The target was a CHAD domain-containing protein.

Target sequence: MTDADIAPFDPIARFEQAAEDARAAEDAYRREAAERIDTLAQARSRAFRRLNLLRRASTTIAAAEEPGEAIARVRLGIAQSLGWDEIGPRQELVLTRLTPVLEALQAAMADDGGAPDAVQDALTVFEDWYGAETGSDFYALFDRYMPETPRVDF

Starting binder sequence: SDDLDALLDDPEAAYDYIKSALSNNSKISPEFKKAAKFVLKLLKQYLSKGKLGLVIFFIRMIIRILRNK

The two are predicted to dock like this:
Amino acid sequence: MTDADIAPFDPIARFEQAAEDARAAEDAYRREAAERIDTLAQARSRAFRRLNLLRRASTTIAAAEEPGEAIARVRLGIAQSLGWDEIGPRQELVLTRLTPVLEALQAAMADDGGAPDAVQDALTVFEDWYGAETGSDFYALFDRYMPETPRVDF
Amino acid sequence: SDDLDALLDDPEAAYDYIKSALSNNSKISPEFKKAAKFVLKLLKQYLSKGKLGLVIFFIRMIIRILRNK
């Protein structure tokens, strides 16, 4: 066994390597944490937009004198919020697919109405359809057409 | 999660919980505070009409936003 087979012990080099490993681990953790924070922020924004959609719809439904008028008014309000000056076939399809959500909400608000779980179920159906059809999140439309609306932060 | 179930058994307590959380948390965005306050006003009308399921539905949505899930 020659001296070339025995690596010299260098405690400074070992300390510097440990410090570099710790720095690299901290950087990786910070990067992963930033990605998780962004994911949570997007989920919060979606939840806020969903709440606001249902709040605005509930307010309009509660104010309407006739059930059929309520749904039509909510559809118009949504179109206005999205900046849809004219309703083409694509916009009409989206509003038609959203209508079961509005009907479920209206039923839940009625004195002998339906279960609130039906609202969540209809929302899931609509949201899944929109995502599959467009590759986008429906609630991002509100950011695009109402750019002065701030991001939802907690 | 067990705290949420207890709140859902008492809608008046859940209402007060949300009001307090909105007042005591400075990190909640003004836009969310405004929307949540409007929902709470709407819920008072339906709570007095006995629409407990609807009130619980909206309360659950608000609490999930407040708790990040």

All structures and outcomes described here were model-based predictions, and none was tested experimentally.

Design 1 introduced F32V, L42I, M61G and I62W into the starting binder, the first parent. F32 had rested on target F48, L42 had grazed target S58, M61 had covered target R50, L51 and L54, and I62 had met target L51. The predicted effect was much weaker binding. The variant could not be placed reliably on the target. Glycine may have removed packing and destabilized binder helix 4, but no substitution was isolated.

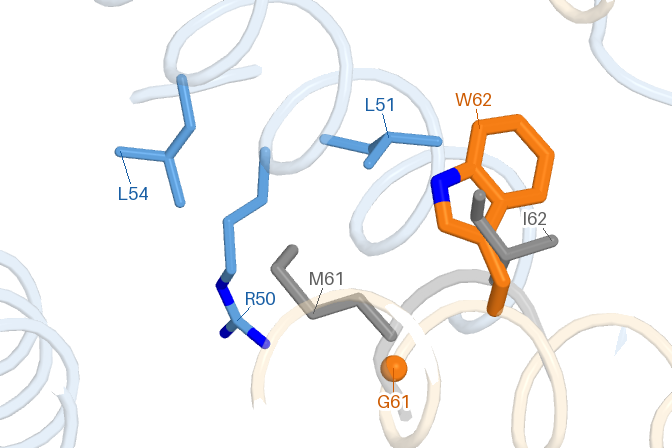
M61G and I62W are overlaid on the parent's pose near target R50, L51 and L54, with old side chains gray, new ones orange and target residues blue. In every panel, a dashed line is a polar contact in that particular model; the text follows the consensus of the predictions, so the two can differ.

Design 2, with E31I, F58M, I62M and I65Y, was built from the same parent. E31 had skimmed target F48 and P150. The other three residues had shared target L51, with F58 also reaching target L54, and I65 target A47 and F48. The variant was predicted to be a far weaker binder. Its binding mode was uncertain; reshaping three side chains around one leucine may have spoiled a close hydrophobic fit.

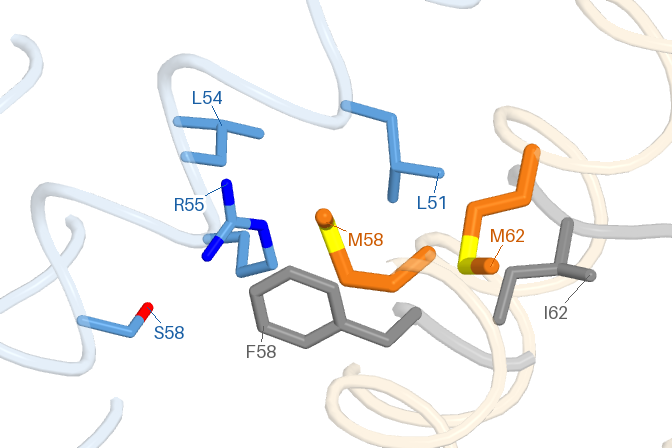
F58M and I62M are overlaid on the parent's pose beside target L51, L54, R55 and S58.

Design 3 combined A35L, M61Q, N68L and K69Q. A35 had touched target F48, M61 had covered target R50, L51 and L54, N68 had hydrogen-bonded to target R44, and K69 had lacked a steady partner. This binder was predicted to stick far better than the parent, which it replaced. L35 reached target F48, L51 and N52, while Q61 hydrogen-bonded to target R50 and still met L51. L68 lay against target A43 and R44, with a backbone hydrogen bond to the latter, which Q69 only brushed. Added nonpolar burial and the bond to R50 may both have helped, although their shares could not be separated.

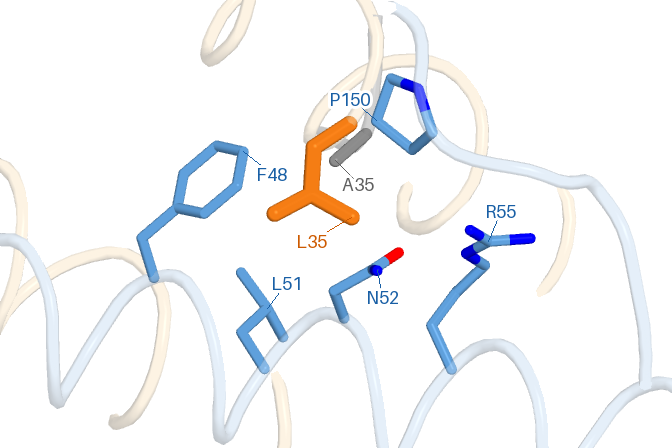
A35L is shown with target F48, L51, N52 and R55.

Design 4 carried K34T, K51N, G53V and I62W. K34 had contacted target P150, and K51 had hydrogen-bonded to the backbone of target A110 and D111. G53 and I62 had lightly touched target P116 and L51, respectively. The variant was computed to bind much less strongly than the parent. No dependable complex emerged, possibly because asparagine was too short to replace the lysine or because the larger residues crowded the interface.

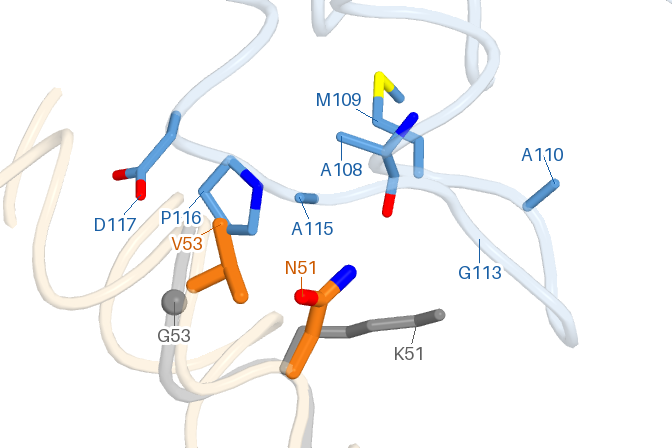
K51N and G53V are overlaid on the parent's pose near target M109, A110, G113 and P116.

Design 5 made the single substitution K51E, at the binder lysine that bonded to the backbone of target A110 and D111. The expected effect was a large loss of binding. E51 only grazed target M109 and G113. Lysine can donate hydrogen bonds to backbone carbonyls, whereas glutamate cannot and may also have been repelled by target D111.

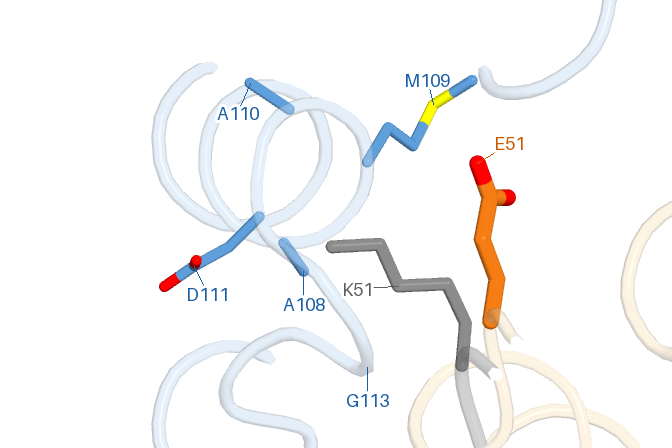
K51E is shown with target M109, A110, D111 and G113.

Design 6 was built with F38L, L42K, F57G and R64D. F38 had contacted target R55, P150 and V152; L42, target R55 and S58; and F57, target L54, V119, Q120 and L123. R64 had sat near the like-charged target R50. The variant was modelled as a much weaker binder than the parent. Its placement was unresolved, and stripping the F57 ring from a largely hydrophobic patch was one plausible cause.

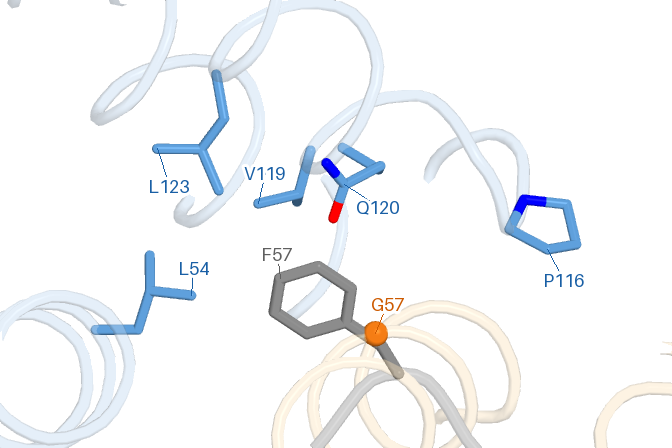
F57G is shown with target L54, V119, Q120 and L123.

Design 7 carried F38D alone, replacing the ring that lay against target R55, P150 and V152. This binder was predicted to stick better than the parent and was carried forward. D38 made only marginal contact with target R55, so the contacts did not explain the gain. A negative charge near that arginine may have been favorable even without a steady salt bridge.

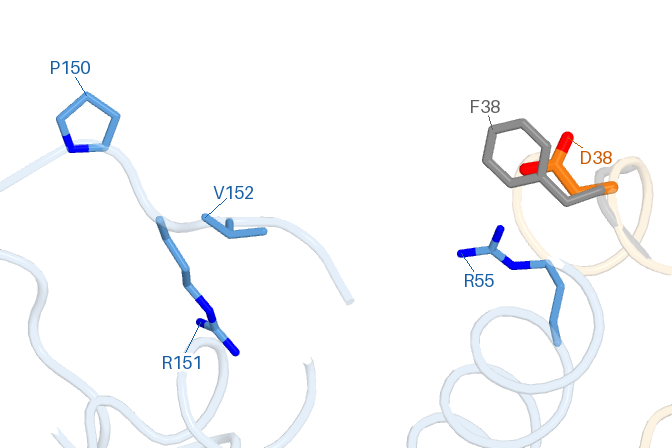
F38D is shown with target R55, P150 and V152.

Design 8 introduced F57Q where the ring had met target L54, V119, Q120 and L123. The variant was computed to bind less strongly than the parent. Q57 retained target V119 and Q120 but lost both leucines, suggesting that this patch needed a large nonpolar side chain.

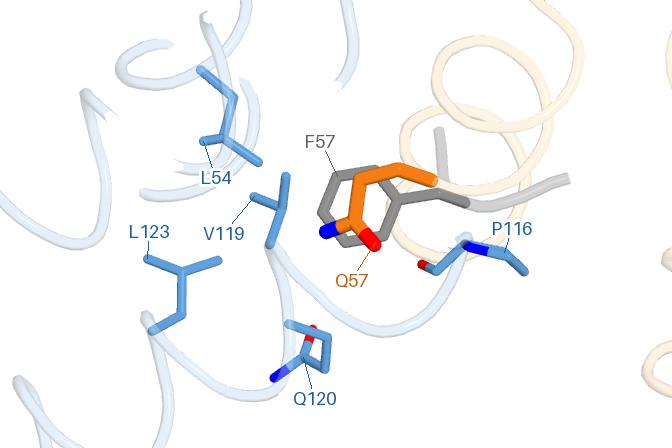
F57Q is shown with target L54, V119, Q120 and L123.

Design 9 combined L35Y, K51E, L54M and L68E. L35 had contacted target F48, L51, N52 and R55, and K51 had bonded to the target loop at A110 and D111. Binder L54 had rested on target A108 and M109, and L68 on target A43 and R44. The expected effect was much weaker binding. No reliable arrangement was obtained. K51E, already damaging alone, may have been sufficient.

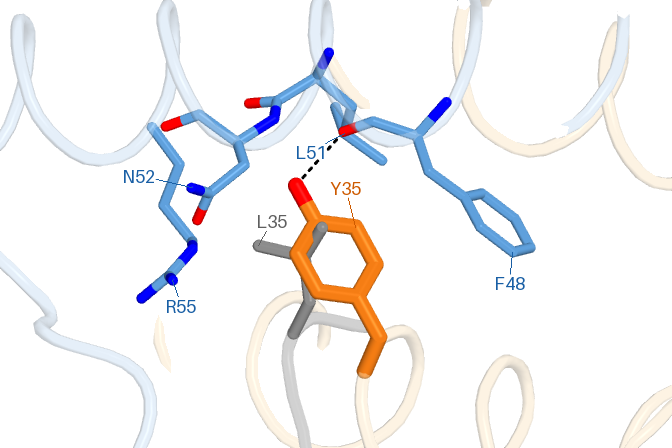
L35Y is shown with target F48, L51, N52 and R55.

Design 10 was built with L35A, Q61M, L68K and Q69R. L35 had spanned target F48, L51, N52 and R55, Q61 had met target L51, and L68 had covered target A43 and R44, with Q69 brushing the latter. The variant was predicted to be a far weaker binder than the parent. A35 kept only target F48, K68 lost target A43, and R69 skimmed target L40 and R44, although M61 regained target R50 and L54. Reduced packing at position 35 and added positive charge near target R44 were plausible causes.

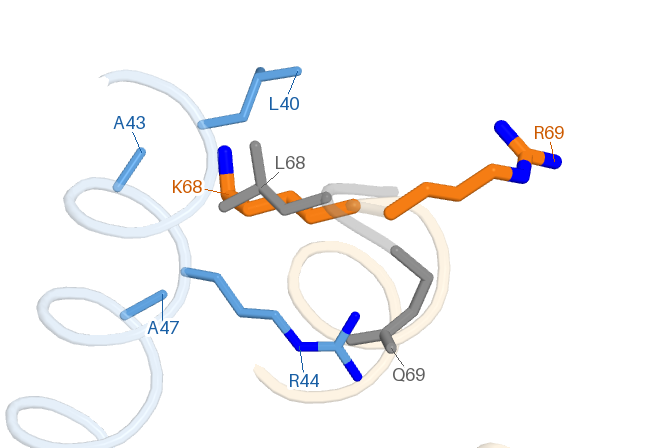
L68K and Q69R are shown with target L40, A43, R44 and A47.

Design 11 made only L35Q, at the leucine touching target F48, L51, N52 and R55. This binder was expected to stick less well than the parent. Q35 kept target F48 and N52 alone; elsewhere, binder E31 lost its packing against target F48, and binder K51 its bond to target A110. A polar amide probably suited the surface around target L51 less well than a branched hydrocarbon.

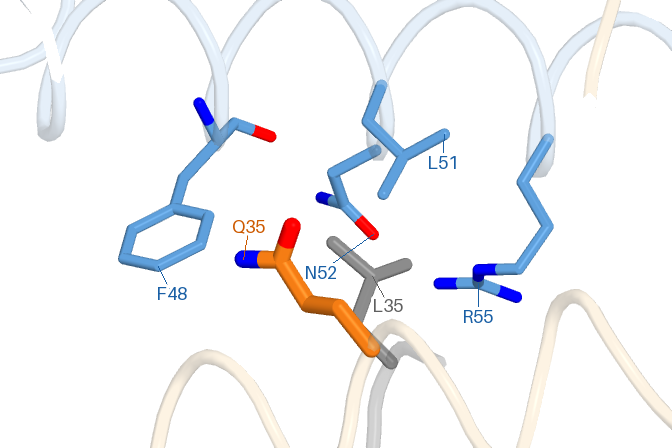
L35Q is shown with target F48, L51, N52 and R55.

Design 12 carried L35A, K51D, F57P and L68N. The old residues had engaged, respectively, the target's F48 patch, its A110–D111 backbone, its patch around L54 and V119, and its A43 and R44. The variant was computed to bind far less strongly than the parent. It had no well-defined position on the target, presumably because several anchors changed together and proline could distort binder helix 4.

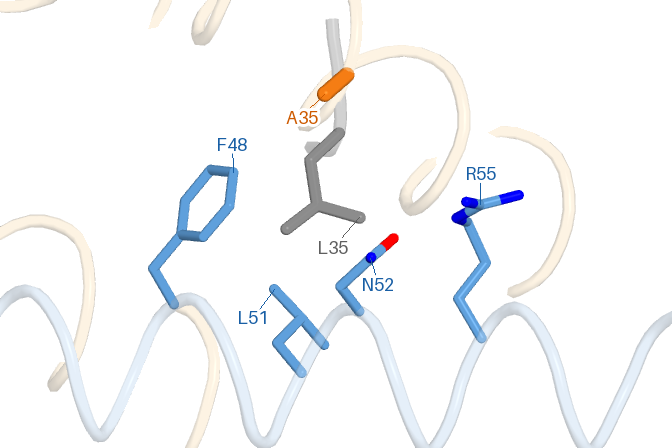
L35A is overlaid on the parent's pose near target F48, L51, N52 and R55.

Design 13 combined A21V, S23K, Q45L and R64K. Only R64 had made steady target contact, lying against target A47 and near target R50. The predicted effect was stronger binding, and this design became the parent. K64 stayed near target R50, the other new residues had no steady partners, and binder Y46 gained contact with target M109. These contacts did not clearly explain the improvement, which may have arisen within the binder's own fold.

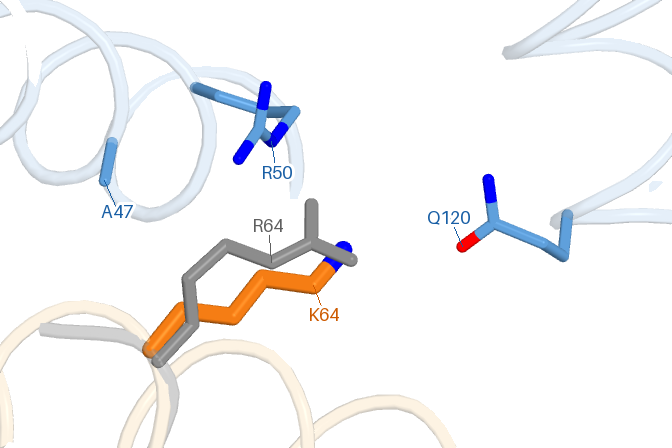
R64K is shown with target A47, R50 and Q120.

Design 14 was built with L35A, D38F, Q61M and L68K. L35 had covered target F48, L51, N52 and R55, and D38 had grazed that arginine. Q61 had bonded to target R50 and touched L51, while L68 had met target A43 and R44. The variant was modelled as a much weaker binder than the parent. A35 contacted target F48 and P150, F38 met target R55 and V152, M61 traded the hydrogen bond for packing, and K68 kept only target R44. Three substitutions were shared with design 10, suggesting a common cause among them.

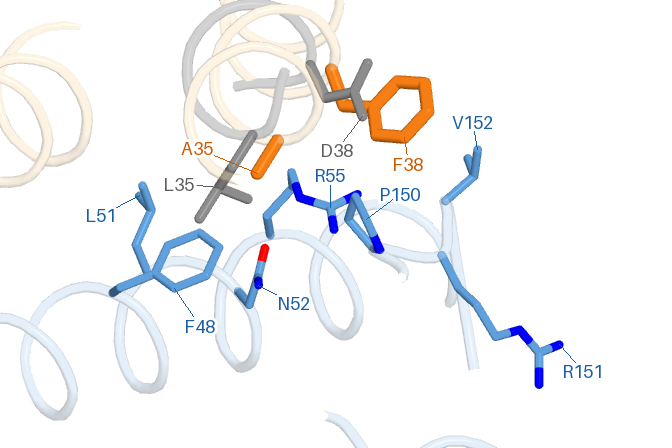
L35A and D38F are shown with target F48, L51, R55, P150 and V152.

Design 15 introduced K64L, removing a positive charge near target R50. This binder was predicted to stick about as well as the parent, which was retained. L64 lay against target A47. Either the repulsion had cost little, or its relief was offset by placing leucine beside a charged group.

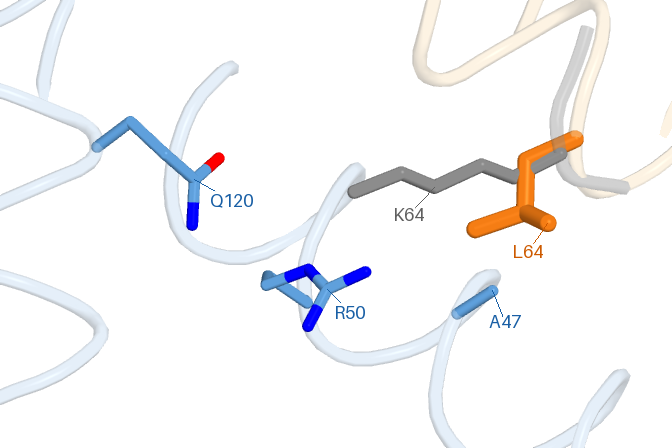
K64L is shown with target A47, R50 and Q120.

Design 16 carried L35V, K64E, I65T and Q69E. L35 had contacted target F48, L51, N52 and R55, and I65 target A47, F48 and L51; K64 and Q69 had lain near target R50 and R44, respectively. The variant was computed to bind less strongly than the parent. V35 kept the same partners, E69 only brushed target R44, and binder E64 and D38 formed salt bridges with target R50 and R55. However, T65 retained only target A47, binder F58 lost target L51, and binder Y46 lost target M109. The lost hydrophobic packing probably outweighed the new charge pairs.

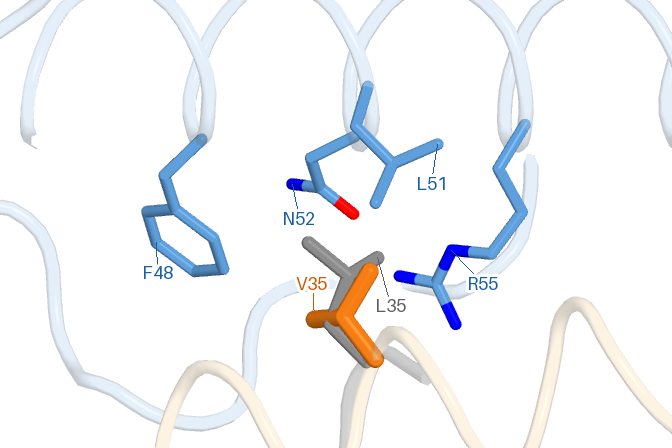
L35V is shown with target F48, L51, N52 and R55.

Design 13 was the best overall, with a confidently modelled interface and far stronger predicted binding than the starting binder. It carried A21V, S23K, A35L, F38D, Q45L, M61Q, R64K, N68L and K69Q.

Final binder sequence: SDDLDALLDDPEAAYDYIKSVLKNNSKISPEFKKLAKDVLKLLKLYLSKGKLGLVIFFIRQIIKILRLQ

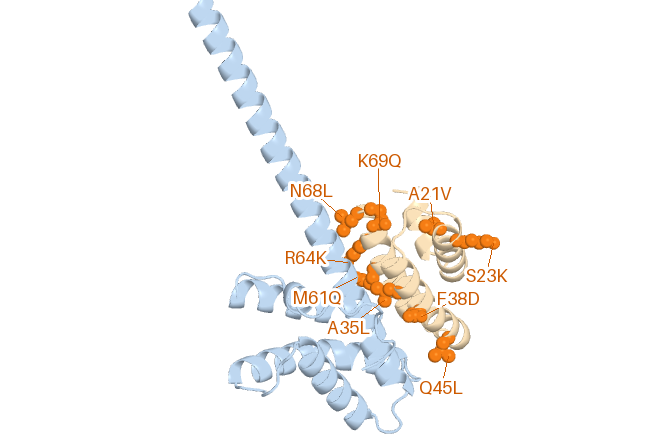
The final complex is shown with the target in pale blue, the binder in pale orange and side chains that differ from the start as orange spheres.

Overall, the predictions favored a hydrophobic face on binder helices 3 and 4 covering target F48, L51 and L54, edged by polar groups. Single substitutions supported leucine over glutamine at binder position 35, phenylalanine over glutamine at 57, lysine over glutamate at 51 beside the target loop backbone, and aspartate over phenylalanine at 38 near target R55. Nonpolar binder F32, L54, F58, I65 and L68 and the hydrogen-bonding Q61 also carried the interface, but were varied only in combination. Position 64 accepted lysine or leucine. The predictions disfavored an acid at 51, polar replacements at 35 or 57, and combinations that put glycine or proline in helix 4 or gained salt bridges while losing packing around target L51.